A methionine on a helix, with two aspartates nearby and an aromatic strand alongside, marks our site on the KH-like domain of the GTPase Der from Bacillus thuringiensis. Our binder is a nanobody. All structures and binding effects here are computed predictions, not laboratory measurements.

Target: IRIQTNVLNDVIMDAVAMNPTPTHNGSRLKIFYATQVAVKPPTFVVFVNDPELLHFSYERFLKNRLRESFGFVGTPIHIIARARD

Starting nanobody: QVQLVESGGALVQPGGSLRLSCAASGFTVRDYTMRWYRQAPGKEREWVAAIIRYTDITTYEDSVKGRFTISRDDARNTVYLQMNSLKPEDTAVYYCAAYSPKGLYDADELLKKFHWGQGTQVTVSS

Numbering is sequential along each chain, and residues are the binder's unless labelled as the target's. Initially, T33 and R53 engage target D10, R35 pairs with target D14, and CDR3 covers target M13 and reaches the strand at target F32. Each variant is compared with the running best.

## Positions 101 and 104

Q: Could you say whether P101A with L104I is favourable for binding?

A: Yes, it is predicted to be, and both changes carry forward. In CDR3, position 101 stops grazing target M13, while 104 gives up broad packing and a backbone hydrogen bond with target F32. T59 gains a hydrogen bond to target D14, but the contacts hardly explain the improvement.

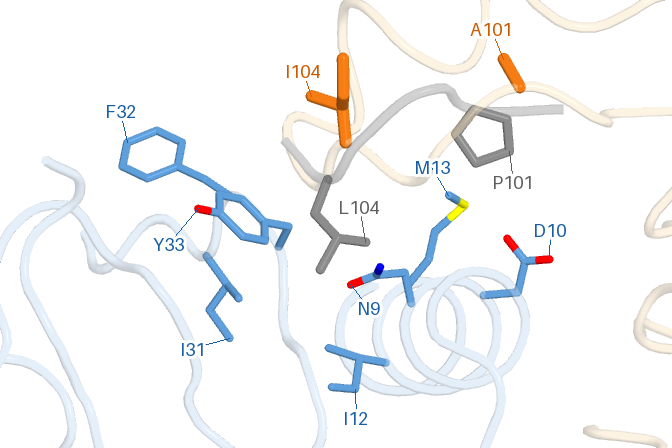
L104I and P101A, with old side chains gray, new ones orange and target residues, including M13 and F32, blue. Throughout, dashed lines are the polar contacts of just the one model drawn; the text follows the consensus of the predictions, so the two can differ.

## Position 54

Q: Should we worry that Y54T might harm binding?

A: Yes, binding is predicted to worsen. This CDR2 tyrosine rests against target Q4, whereas threonine only brushes target Q4 and V7. We keep tyrosine.

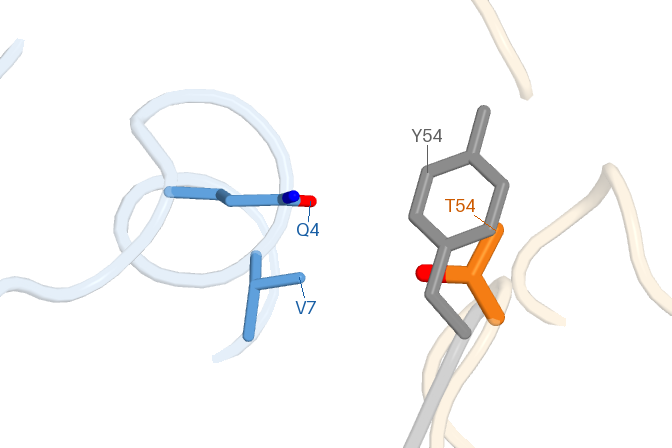
Y54T beside target Q4 and V7.

## Position 35

Q: Is binding gained or reduced with R35V?

A: Neither; the prediction is about level, and R35 stays. Valine removes CDR1's salt bridge to target D14, but a new hydrogen bond from framework W47 to that aspartate may compensate.

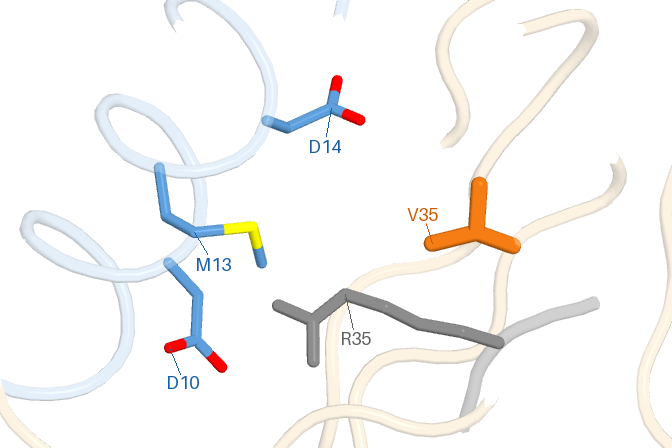
R35V with target D10, M13 and D14.

## Position 104

Q: Does I104L favour or disfavour binding?

A: It disfavours predicted binding, so I104 stays. Leucine regains its packing around target I12 and I31 and its backbone bond with target F32. This variant isolates a preference for isoleucine, though the contacts do not explain it.

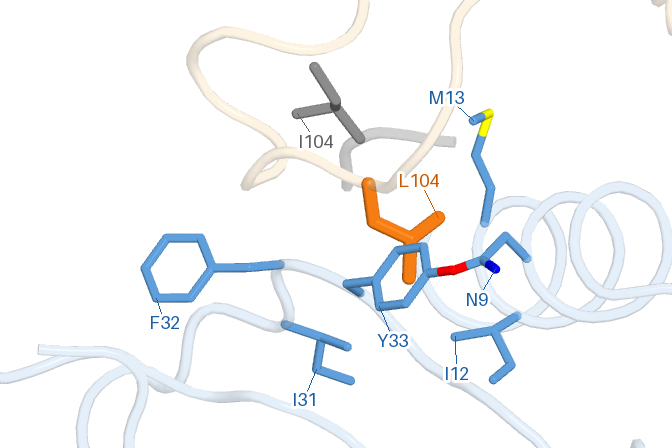
I104L with target I12, M13, I31 and F32.

## Position 54 again

Q: Would you call Y54R a favourable change?

A: It is predicted to be neutral and is not kept. Arginine loses the packing on target Q4, while contacts with target D14 rearrange. Losing that packing therefore cannot by itself explain threonine's result.

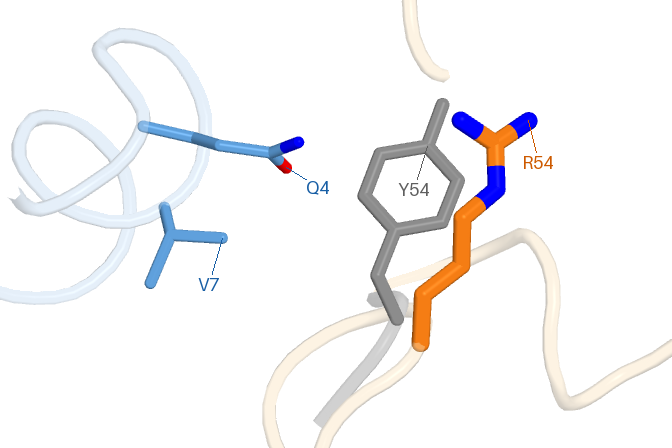
Y54R with target Q4 and V7.

## Positions 99 and 105

Q: Should Y99S with Y105L worry us?

A: No, predicted binding hardly moves, and the running best stands. Serine leaves target M13, while leucine loses hydrogen bonds to target N9 and packing along the strand. The pose shifts and I104 settles against target M13, perhaps compensating.

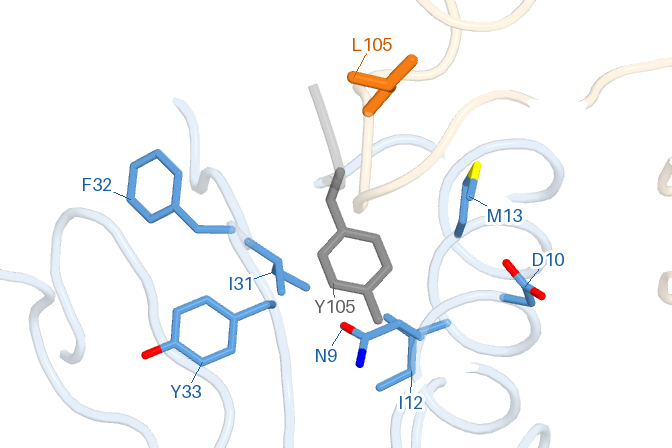
Y105L with target N9, M13 and F32.

## Positions 33 and 104

Q: Do we gain or lose binding with T33N and I104V?

A: We are predicted to lose, so neither stays. Asparagine preserves threonine's hydrogen bond to target D10. Valine leans on target K30 and F32 in a shifted pose, and W47 loses packing on the helix. Either change could be responsible.

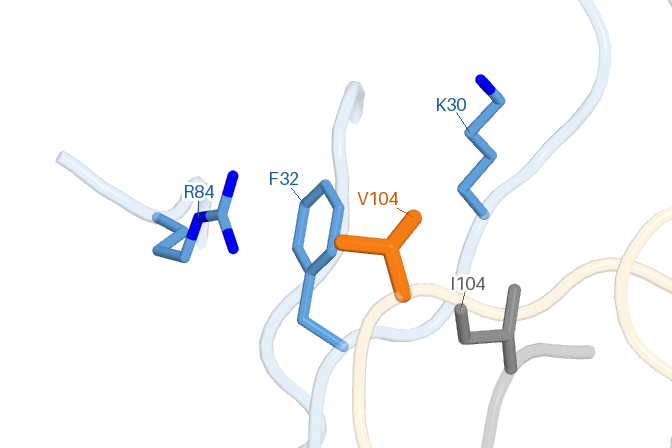
I104V near target K30 and F32, with the old binder overlaid on the new pose.

## Positions 54, 103 and 110

Q: Do Y54N, G103S and L110I together favour or disfavour binding?

A: They favour it in the prediction, and all join the running best. N54 lets go of target Q4, S103 still skims target F32, and I110 retains packing on target M13. R35 gains packing against target D14, but no single change can take the credit.

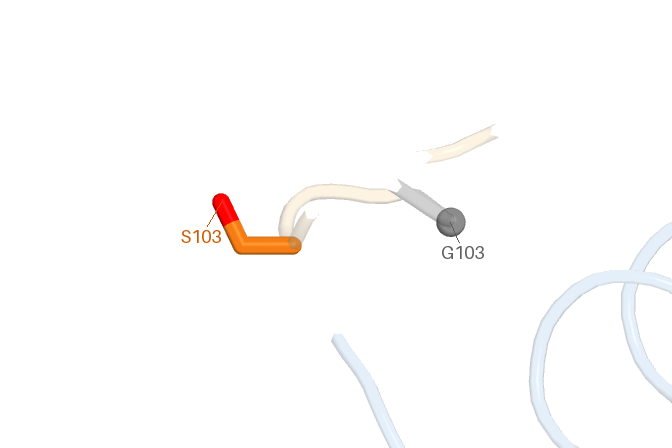
G103S, with the old binder overlaid on the new pose and no target residue close enough to draw.

## Positions 33 and 103

Q: Is T33S with S103K a favourable pair?

A: No, it is predicted to be unfavourable and is dropped. Serine maintains the contacts with target D10. Lysine brings positive charge near target R84, so repulsion may contribute.

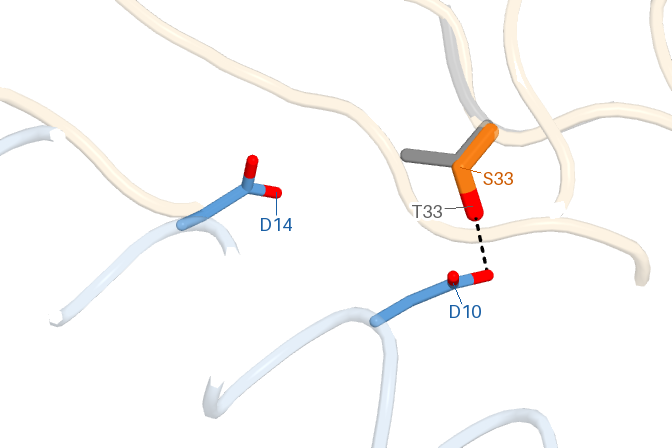
T33S with target D10 and D14.

## Positions 33, 101 and 104

Q: Need we be concerned about T33K, A101K and I104M?

A: Yes, predicted binding is far worse, and we keep none. T33 bonds to target D10 in the running best, while A101 and I104 touch only lightly. Longer side chains might crowd the interface, but no reliable pose emerges to show it.

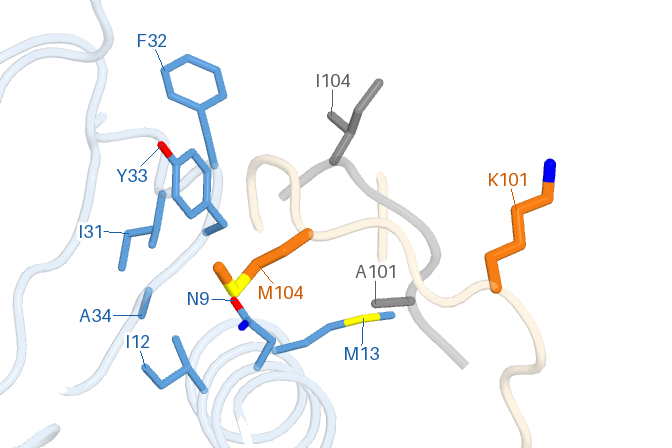
I104M and A101K with target M13 and F32, the old binder overlaid on the new pose.

## Positions 53, 100 and 103

Q: Is binding gained or reduced with R53K, S100H and S103Y?

A: It is greatly reduced in the prediction, so all are dropped. The changes replace an arginine paired with target D10 and two lightly touching serines. The nanobody's placement becomes too uncertain to identify a cause.

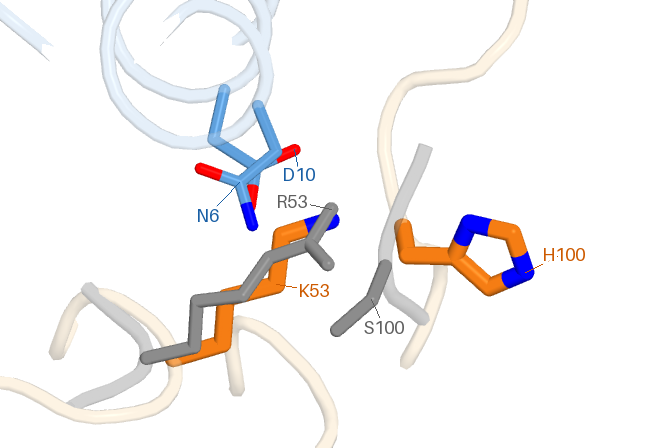
R53K and S100H with target N6 and D10.

## Positions 28 and 33

Q: Would T28S with T33S help or hinder binding?

A: It probably hinders predicted binding, and both threonines stay. Position 28 has no lasting contact either way, and serine still bonds to target D10. I110 and F114 lose their packing on target M13, a possible indirect cost.

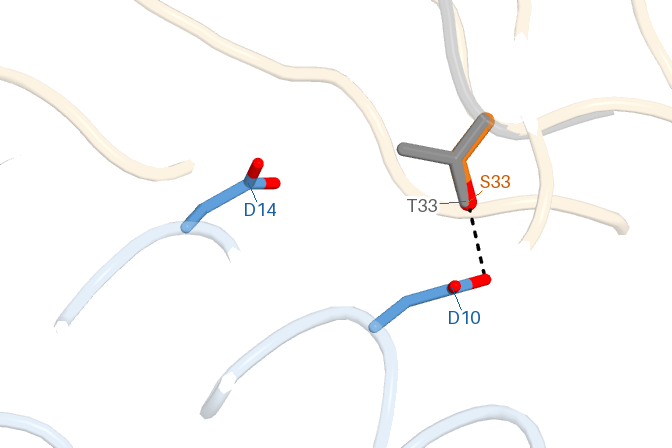
T33S beside target D10 and D14.

## Positions 101 and 110

Q: Could you say whether A101Y with I110W is favourable?

A: No, it is predicted to be strongly unfavourable and is discarded. Tyrosine reaches target M13 and the backbone of target D14, while position 110 moves from target M13 to A17. T33 loses its hold on target D10, suggesting that the added bulk displaces the nanobody.

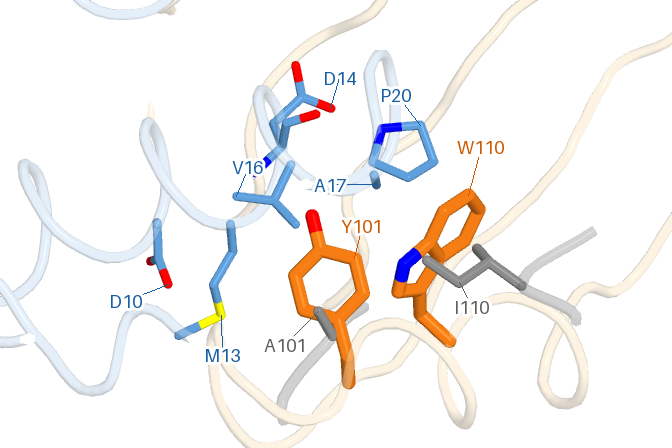
A101Y and I110W with target M13, D14 and A17, the old binder overlaid on the new pose.

## Position 103

Q: Should we worry that S103M might harm binding?

A: No, it is expected to enhance binding and joins the running best. Where serine only grazes target F32, methionine lies against target F32 and Y33. Its flexible, nonpolar chain plausibly suits those rings. Y105 also gains packing on target K30.

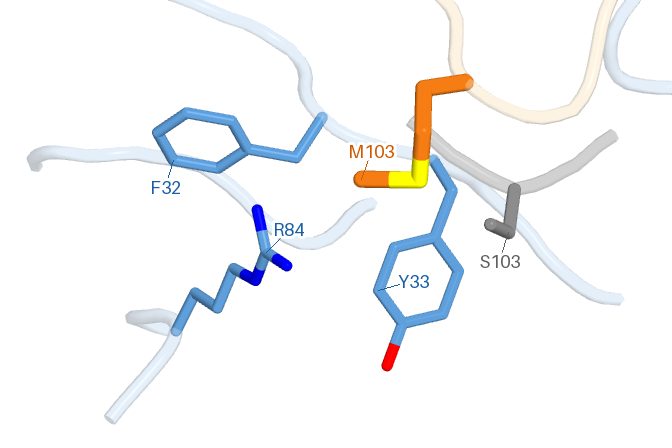
S103M with target F32, Y33 and R84.

## Positions 33 and 100

Q: Does binding rise or fall with T33S and S100A?

A: It is predicted to fall, so neither stays. S33 keeps its bond to target D10, but position 100 loses its light touch there and R35 loses its salt bridge to that aspartate. The surrounding polar network may be loosening.

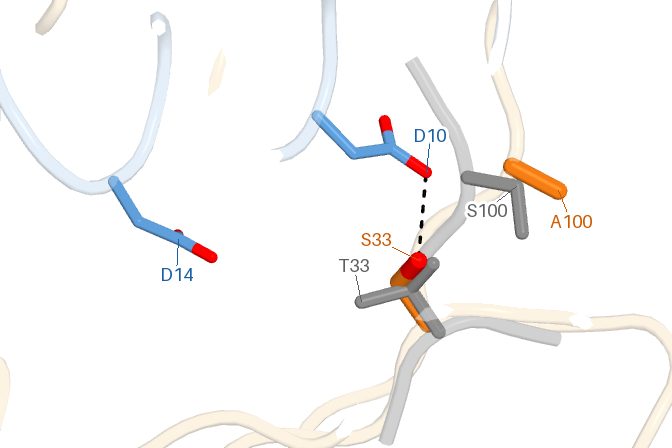
T33S and S100A with target D10 and D14.

## Positions 35, 53 and 104

Q: Do R35H, R53L and I104L favour or disfavour binding?

A: They strongly disfavour predicted binding and are dropped. In the running best, the arginines pair with the target's aspartates, and I104 now nestles between helix and strand. Lost charge pairing is a plausible cause, but there is no dependable pose to inspect.

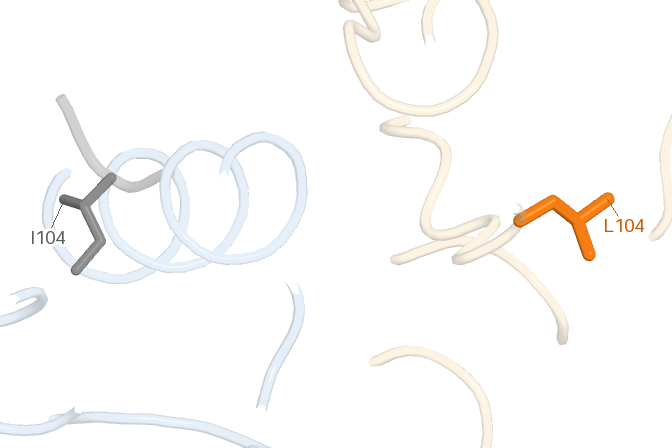
I104L, with the old binder overlaid on the new pose and no target residue near enough to draw.

## Positions 99 and 100

Q: Would you call Y99S with S100A favourable?

A: It is neutral in the prediction, and the running best stands. Position 99 loses packing on target M13, while contacts from 100 and the A101 backbone to target D10 disappear. These seem dispensable, casting suspicion on T33S in its pairing with S100A.

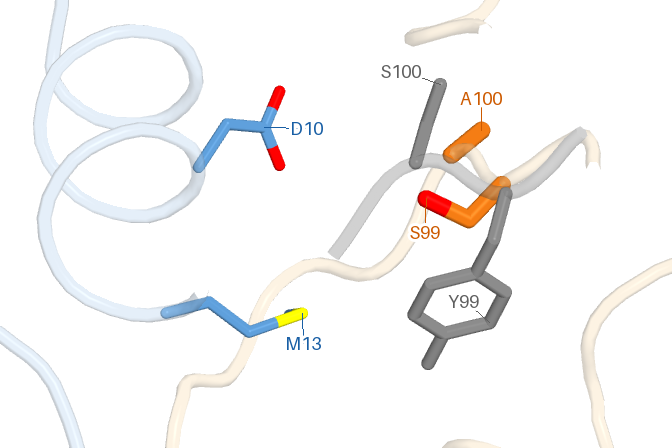
Y99S and S100A with target D10 and M13.

## Positions 101, 104 and 105

Q: Should A101P, I104D and Y105L concern us?

A: Yes, binding is predicted to worsen greatly, and none is kept. Proline cannot donate a backbone hydrogen bond to target D10 as alanine does. Aspartate leaves the largely nonpolar patch, presumably because burying charge is costly. L105 takes its place, and M103 loses its packing on target F32.

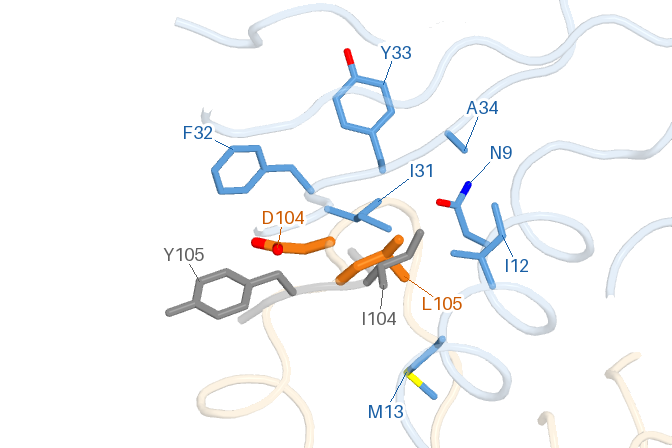
Y105L and I104D with target I12, M13, I31 and F32.

## What the predictions favour

The overall best carries Y54N, P101A, G103M, L104I and L110I. It is predicted to bind far better than the start, with moderate confidence in its interface.

Final nanobody: QVQLVESGGALVQPGGSLRLSCAASGFTVRDYTMRWYRQAPGKEREWVAAIIRNTDITTYEDSVKGRFTISRDDARNTVYLQMNSLKPEDTAVYYCAAYSAKMIYDADEILKKFHWGQGTQVTVSS

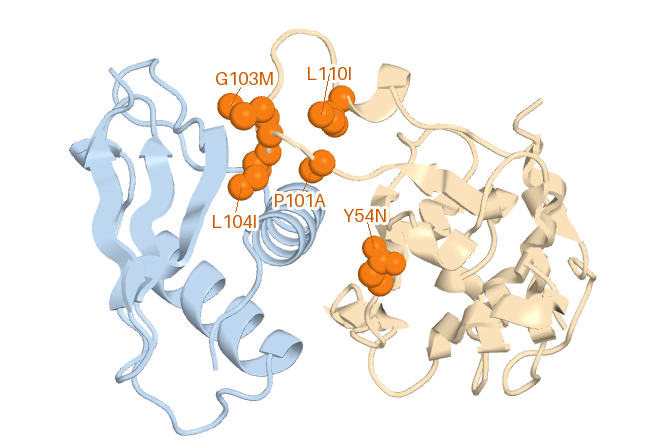
The final complex, with the target pale blue, the binder pale orange and changed side chains as orange spheres.

At the target's acidic D10 and D14, the predictions favour hydrogen bonding and positive charge, supplied by T33, R53 and R35, although valine is tolerated at 35 in an early design. Every variant replacing T33 fares worse or probably worse, though none changes it alone. W47 and I52 add nonpolar packing along the helix.

Around target M13, F32 and Y33, they favour a nonpolar CDR3, with methionine at 103 and isoleucine rather than leucine at 104. The backbones of 104 and 105 pair with the strand, while A101 and I110 cover target M13. Y99 appears replaceable.

On the less direct evidence of combined changes, they argue against lysine at 103, aspartate at 104, bulky rings at both 101 and 110, and removing R35 and R53 together.